User: The target is a bacterial ferredoxin: MAHIVCEPCFDCKYTDCVVVCPVDCFYEGAQMLFIHPDECIDCEACVPECPVEAIFHEDNVPDEWKEFTPLNAEESPKCPVITEKKTALEGESCSGKS

The starting binder is: GPIDVERWRRELLEFLRRNGIEISPDVEALLKKLWRDFRRAIKRARSMRDGKRVLKEIFQKYRGGLSPEHRRVLKLFIKFLFEKLKRVFRQ

Folding the sequences together gives this model.
């Protein structure tokens, strides 16, 4: 079981969560972050760090965001690991800008 | 040096008990393997990045085929060491 980065991260890319990950299992996509499900230790440390509450335990992913479970698995191996906080993307569609 | 595996082993047992884990022979056997691998791998760690890599590799090696209790032991082992390594590397 793992935690999953869901839709609220899209176009925001707040990177507060990566600093607290004990195993550096976050990977940086162009518009959102992904958790590598095989690397995640399911410790929950990242959940409260996300300003837009984008991170869920796999069993608690809302039905409307179930497609993000396979998306995290498929995209994370294709992306570079991110281990340090970076300036957020905060694009046009980012809900966290308010 | 600053990584005192023998002291940390004793402290981990207390941490596990506080988290509701009974230290059964099966749990002891798992811990022995985890500490062996940690002790060997951590010798070359020079940074928090190295320390995290050690923890990640141990988790990936042992995560398969564990009972729910042993999986929880593994996760608590990693969590405990992460906090210790943060103090060693000031992260």
């Amino acid at each position: 079981m793992a935690h999953i980065v869901c839709e609220p991260c899209f176009d925001c890319k707040y990177t507060d969560c990566v600093v607290v990950c004990p195993v550096d299992c976050f990977y940086e996509g162009a518009q959102m972050l992904f958790i590598h499900p095989d690397e995640c230790i399911d410790c929950e440390a990242c959940v409260p760090e996300c300003p837009v509450e984008a991170i869920f335990h796999e069993d608690n992913v809302p039905d409307e965001w179930k497609e993000f479970t396979p998306l995290n698995a498929e995209e994370s191996p294709k992306c570079p690991v991110i281990t340090e906080k970076k300036t957020a993307l905060e694009g046009e569609s980012c809900s966290g800008k308010s | 040096g600053p990584i005192d595996v023998e002291r940390w082993r004793r402290e981990l047992l207390e941490f596990l008990r506080r988290n509701g884990i009974e230290i059964s022979p099966d749990v002891e056997a798992l811990l022995k393997k985890l500490w062996r691998d940690f002790r060997r791998a951590i010798k070359r760690a020079r940074s928090m990045r190295d320390g995290k890599r050690v923890l990640k590799e141990i988790f990936q090696k042992y995560r398969g085929g564990l009972s729910p209790e042993h999986r929880r032991v593994l996760k608590l082992f990693i969590k405990f060491l992460f906090e210790k390594l943060k103090r060693v590397f000031r992260q």

Model: All structures and binding outcomes here are computed predictions, and none is an experimental measurement.

User: Determine whether the binder variant with K56R, F59H and F82Y retains, exceeds or falls short of the starting design's binding.

Model: It is predicted to fall short. The edits lie in helix 3 (56 and 59) and helix 4 (82). Neither design is placed reliably on the target, so contacts cannot explain the drop. The start remains the running best.

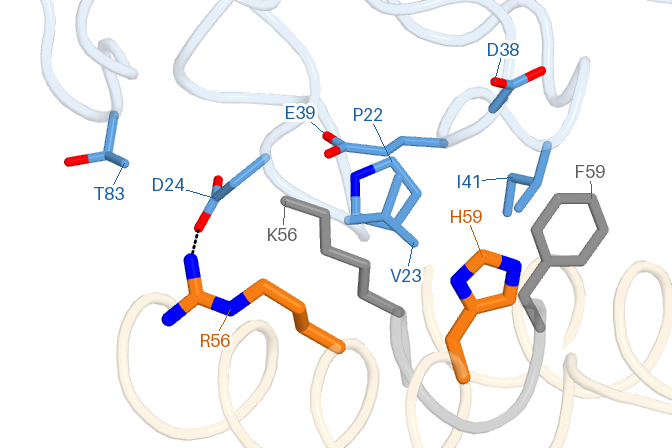
K56R and F59H with target residues including P22, D24 and E39; old side chains are gray, new ones orange and target residues blue. Dashes in these pictures mark polar contacts in a single prediction; some don't hold up in repeat predictions, and the text doesn't count them.

User: What does F59M do to affinity for the target?

Model: It reduces predicted affinity and is dropped. A flexible side chain replaces an aromatic ring in helix 3, but there is no trustworthy binding geometry to show why that matters.

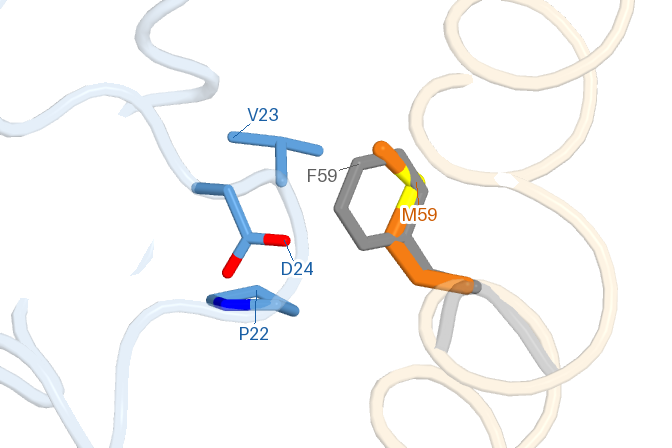
F59M with target P22, V23 and D24, the old binder overlaid on the new pose.

User: Label the K52R, Q60H and K75S variant as gain, loss or neutral for binding.

Model: A predicted loss, so the start stays. Docking remains uncertain, and the blame cannot be divided among these edits to helices 3 and 4.

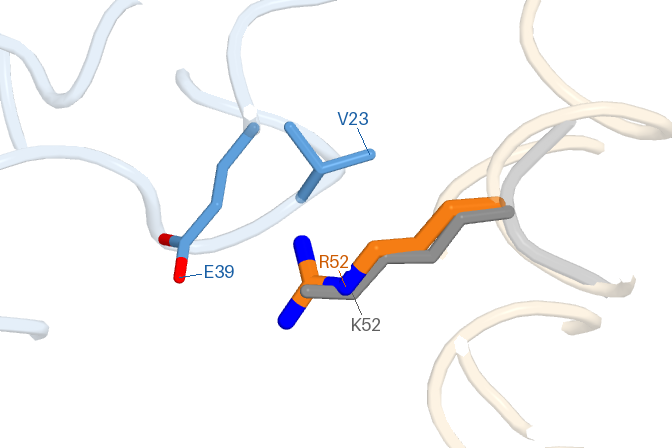
K52R with target V23 and E39, the old binder overlaid on the new pose.

User: Evaluate the effect of L55Y on affinity.

Model: No discernible effect is predicted. With a larger, aromatic side chain at this helix 3 position, the binder still lacks a well-defined placement. The edit is not kept.

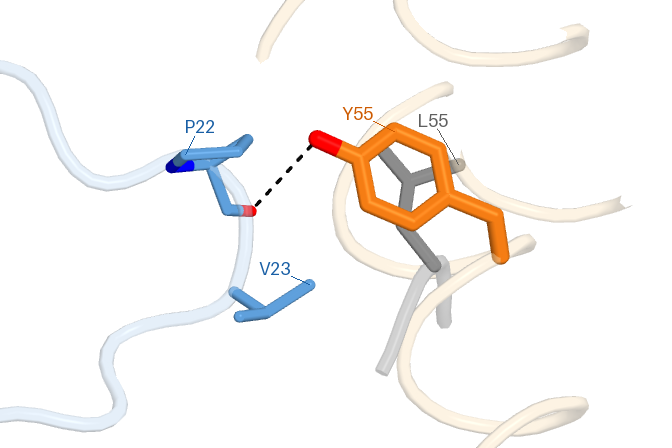
L55Y with target P22 and V23.

User: How's binding affected by K52L with K56R?

Model: It isn't, really, in the prediction. The binder does settle into a definite position, with its L52 against target C43 and its R56 against target V20, but that brings no clear advantage. Neither edit carries forward.

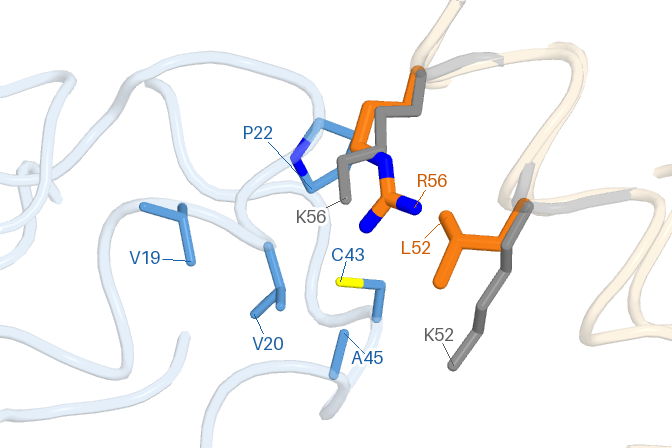
K52L and K56R with target residues including V20, P22 and C43, the old binder overlaid on the new pose.

User: Does the Q60N and I78V variant retain, exceed or fall short of the running best's binding?

Model: It retains it, as modelled. Unlike the start, it has an interpretable interface: V78 in binder helix 4 rests on target I41, while binder N60 makes no consistent contact. The start remains the running best.

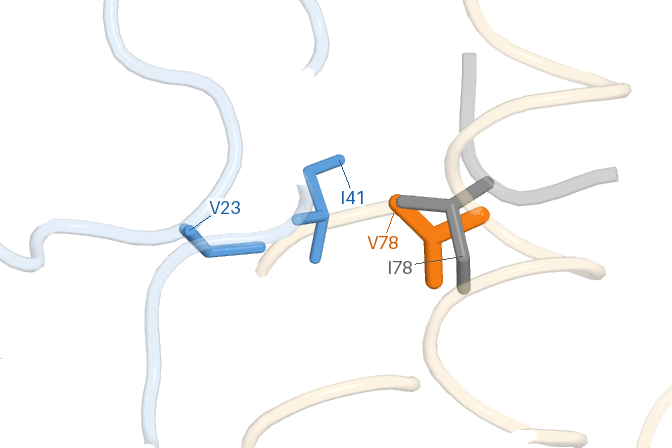
I78V with target V23 and I41.

User: What does K52E do to affinity?

Model: It leaves predicted affinity about where it is. Reversing this charge in helix 3 does not resolve where the binder sits, and the edit is set aside.

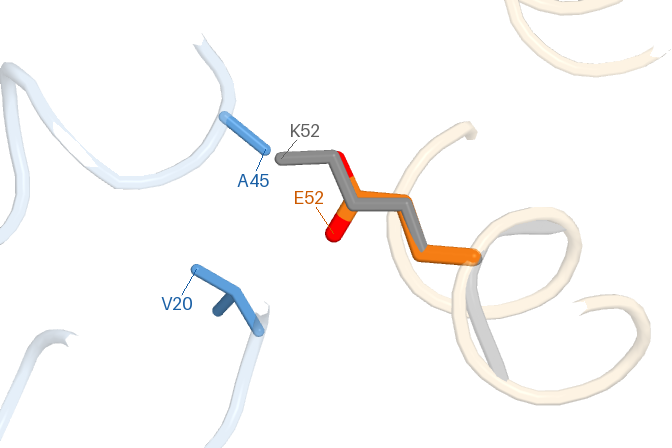
K52E with target V20 and A45, the old binder overlaid on the new pose.

User: Label F82Y alone as gain, loss or neutral.

Model: Neutral for predicted binding, and not kept. The binder now has a defined placement, with the tyrosine lying against target P22 and C43. This suggests that F82Y alone does not account for the first variant's loss.

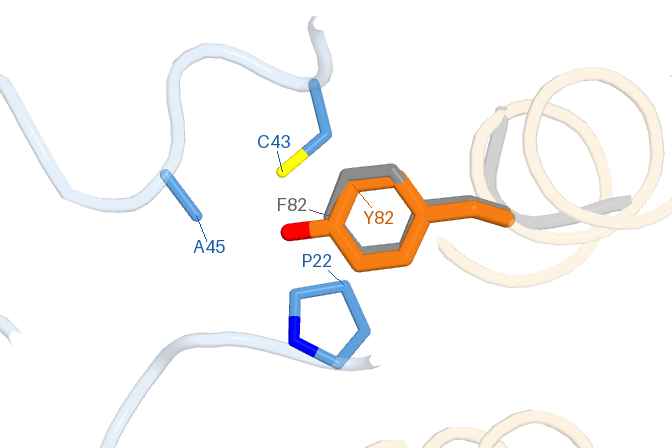
F82Y with target P22, C43 and A45, the old binder overlaid on the new pose.

User: Evaluate the effect of Q60K on affinity.

Model: Predicted affinity increases, and this variant becomes the running best. Uncertain docking gives way to a defined complex in which K60, on binder helix 3, just grazes target D24. Added positive charge may suit this acidic target, though so light a contact does not fully explain the gain.

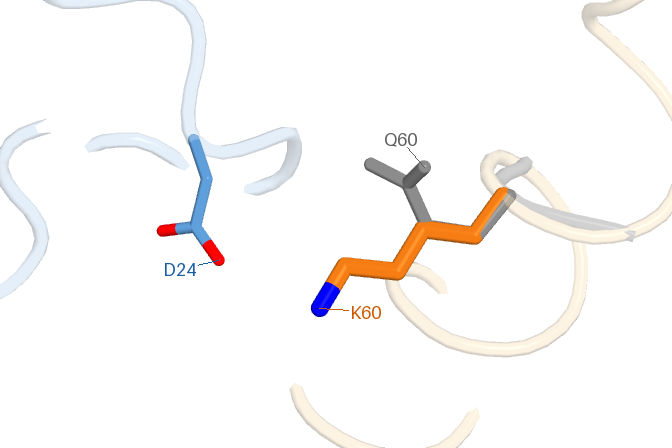
Q60K with target D24, the old binder overlaid on the new pose.

User: How's binding affected by R18Q, K60R and E83Y?

Model: Hardly at all, by the prediction. Binder R60 turns a glancing contact with target D24 into a salt bridge. In helix 4, Y83 packs against target C43 and hydrogen-bonds to its backbone, where E83 only brushes it. Position 18 in helix 1 has no stable contact either way.

Elsewhere, binder K52 gains a hydrogen bond to the target's V19 backbone, and binder R71 loses its packing on target D38. Extra contacts need not make a better design, and the running best stands.

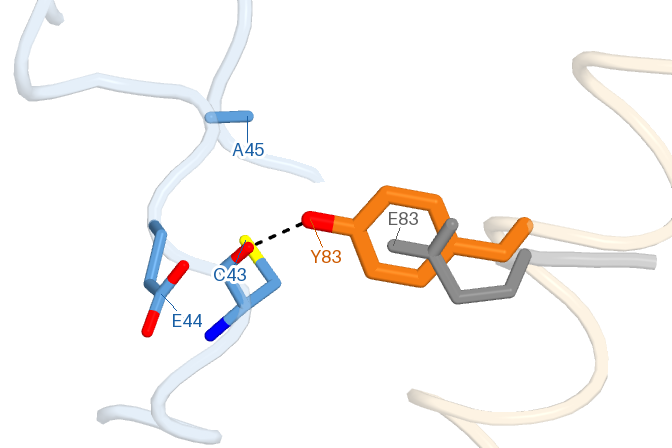
E83Y with target C43, E44 and A45.

User: What does K56R alone do to affinity?

Model: It reduces predicted affinity and is not kept. Binder K56 lies against target P22 and D24 and forms a salt bridge with D24, whereas the arginine variant has no reliable placement. The charge is unchanged, so the trouble may be how the larger group fits in this particular design.

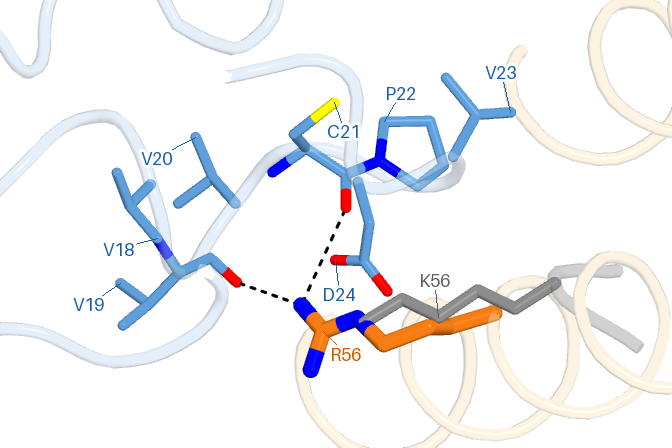
K56R with target V18 through D24.

User: Label the K52L, K79L and K86V variant as gain, loss or neutral.

Model: A predicted gain, and all three edits join Q60K in the running best. In binder helix 3, K52 only skims target V19 and P22, while L52 nestles against V20 and P22. In helix 4, K79 packs against target D42 and hydrogen-bonds to its backbone, while L79 instead covers target I41 and C43. Binder position 86 has no steady contact before or after.

Binder R71 loses its packing on target D38, and binder K75 its hydrogen bond to the target's P37 backbone. The leucines plausibly make up for this by matching nonpolar surface, though no edit is tested separately here.

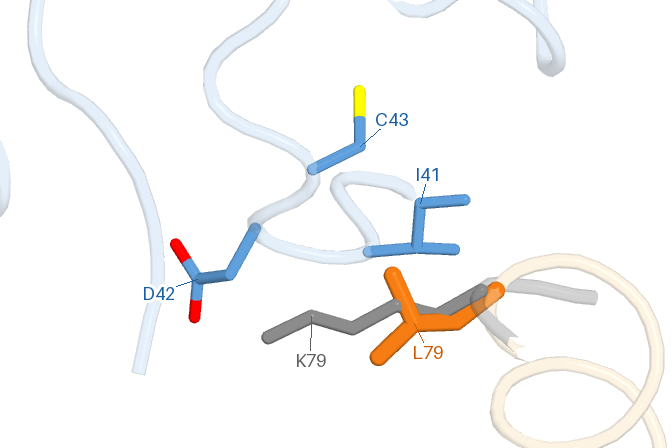
K79L with target I41, D42 and C43.

User: Evaluate the effect of K56D on affinity.

Model: Predicted affinity decreases sharply, so the lysine stays. The edit replaces the salt-bridge partner of target D24 with another negative charge, and the binder no longer docks convincingly. Repulsion is a likely cause, perhaps along with lost packing on target P22.

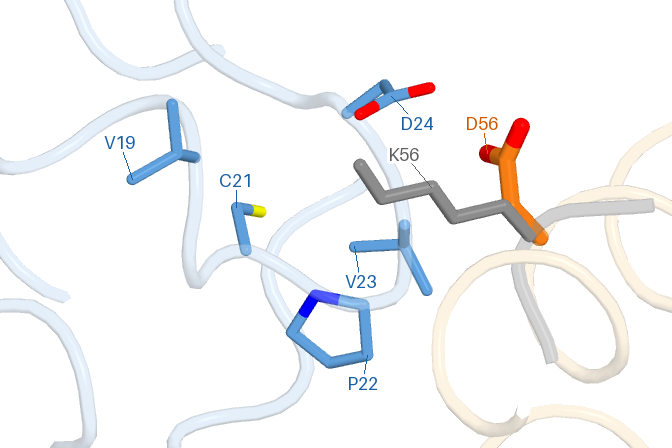
K56D with target residues including P22 and D24.

User: How's binding affected by K56R with R63F?

Model: Very positively, in the prediction, making this the running best. Binder R56 keeps the lysine's packing on target P22 and D24 and the D24 salt bridge, and adds hydrogen bonds to the backbone of target V19 and C21. Arginine's guanidinium group can donate in several directions at once. Further along helix 3, F63 trades R63's salt bridge with target E39 for packing against D38 and E39.

K56R alone is unfavorable in an earlier design, so this gain may reflect R63F, the intervening edits or their combination with the arginine.

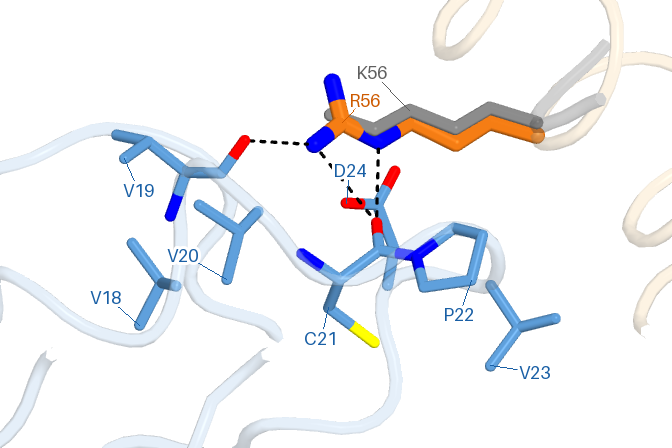
K56R with target V18 through D24.

User: Determine whether the R56L, F59Y and F63I variant retains, exceeds or falls short of the running best's binding.

Model: It is predicted to fall far short, with no dependable placement, and is discarded. Leucine cannot supply the hydrogen bonds or salt bridge of binder R56. The other edits alter F59, which sits on target V23 and E39, and F63, which sits on target D38 and E39. Any of the three could contribute.

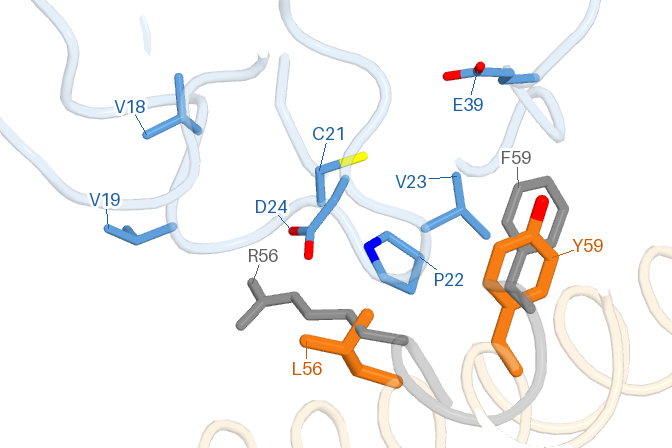
R56L and F59Y with target residues including V19, V23, D24 and E39.

User: What does L55G do to affinity?

Model: It reduces predicted affinity, so L55 stays. Either residue makes only marginal contact with target P22, but with glycine, binder L52 loses its packing on target V20. Glycine may loosen helix 3 or remove support for its neighbors, which would fit the bulky L55Y being neutral in the starting design.

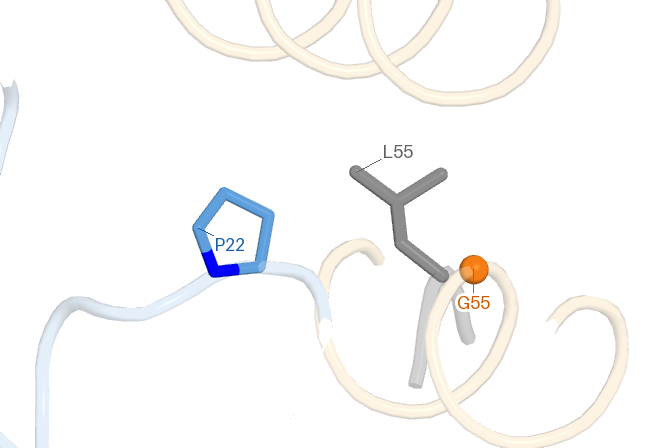
L55G with target P22.

User: Label the L52A, R56E and L79M variant as gain, loss or neutral.

Model: A large predicted loss, and nothing is kept. The complex becomes uncertain. Alanine offers less surface to target V20 and P22, methionine changes the shape facing target I41 and C43, and glutamate could repel target D24. That repulsion would echo K56D, but the three effects cannot be separated.

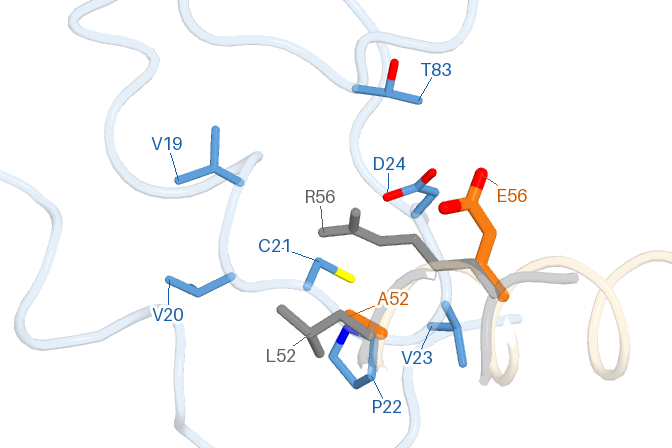
R56E and L52A with target residues including V20, P22 and D24.

User: Evaluate the effect of K75I on affinity.

Model: Predicted affinity decreases greatly, so K75 stays in helix 4. Both side chains pack against target I41, but only lysine hydrogen-bonds to the backbone of target D38 and C40. Its amino group appears to provide an anchor that nonpolar contact cannot replace.

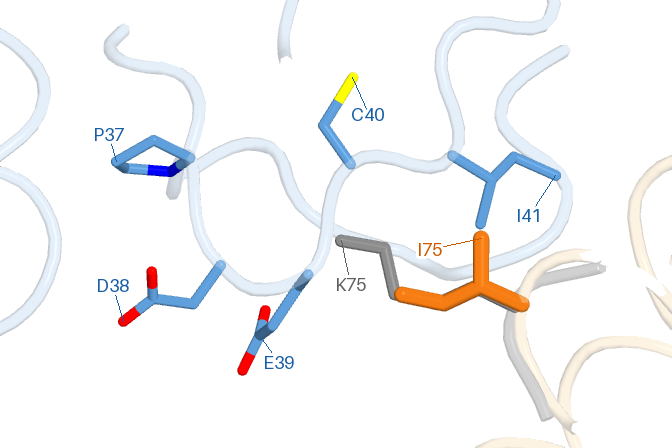
K75I with target P37 through I41.

User: How's binding affected by F59I with F63H?

Model: Very negatively, as modelled, and the running best is unchanged. The two phenylalanines of binder helix 3 together cover target V23, D38 and E39, and without them the binder has no clear position. Branched isoleucine and the more polar histidine may fit this surface poorly, though their separate effects are unknown.

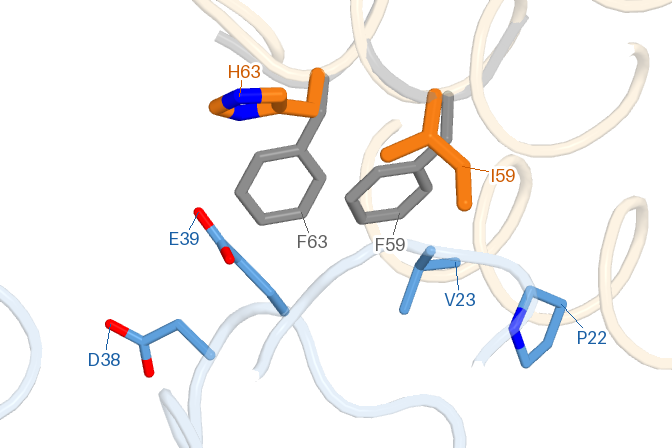
F59I and F63H with target P22, V23, D38 and E39, the variant overlaid on the earlier design's pose.

User: Which design is best overall?

Model: The one carrying K52L, K56R, Q60K, R63F, K79L and K86V. It is predicted to bind far better than the start, with a confidently modelled interface.

Its sequence is: GPIDVERWRRELLEFLRRNGIEISPDVEALLKKLWRDFRRAIKRARSMRDGLRVLREIFKKYFGGLSPEHRRVLKLFILFLFEKLVRVFRQ

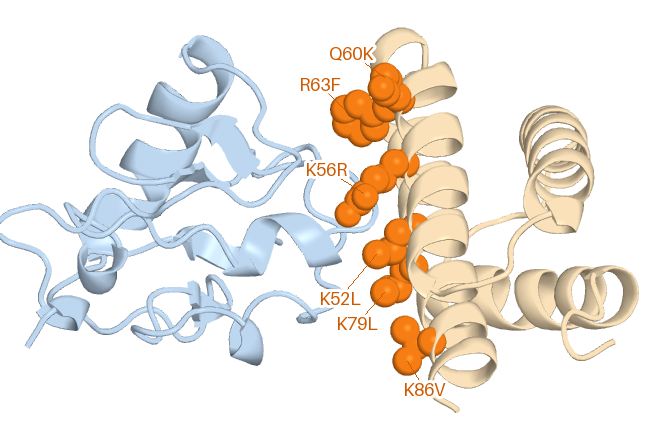
The whole final complex, with the target pale blue, the binder pale orange and side chains that differ from the start as orange spheres.

User: What does this target want from a binder?

Model: The predictions favor nonpolar packing combined with well-placed positive side chains, presented by binder helices 3 and 4 to the target stretches V19 to D24 and D38 to A45.

On helix 3, they favor leucine at 52 against target V20 and P22, phenylalanine at 59 against target V23 and E39, and phenylalanine at 63 against target D38 and E39. On helix 4, I78 meets target I41, L79 meets target I41 and C43, and F82 meets target P22, C43 and A45. Several of these choices are supported only by combined edits or modelled contacts.

The polar anchors are binder R56, which pairs with target D24 and reaches the V19 and C21 backbone, and binder K75, which reaches the target's D38 and C40 backbone. Position 56 favors a positive charge, with the choice of arginine or lysine apparently depending on its neighbors. Lysine at 60 improves the starting design's predicted binding, although it is not a main contact in the final complex.

The predictions argue against an acidic residue at binder position 56, glycine at 55, replacing the phenylalanines at 59 and 63, and trading the hydrogen bonds of K75 for nonpolar contact alone.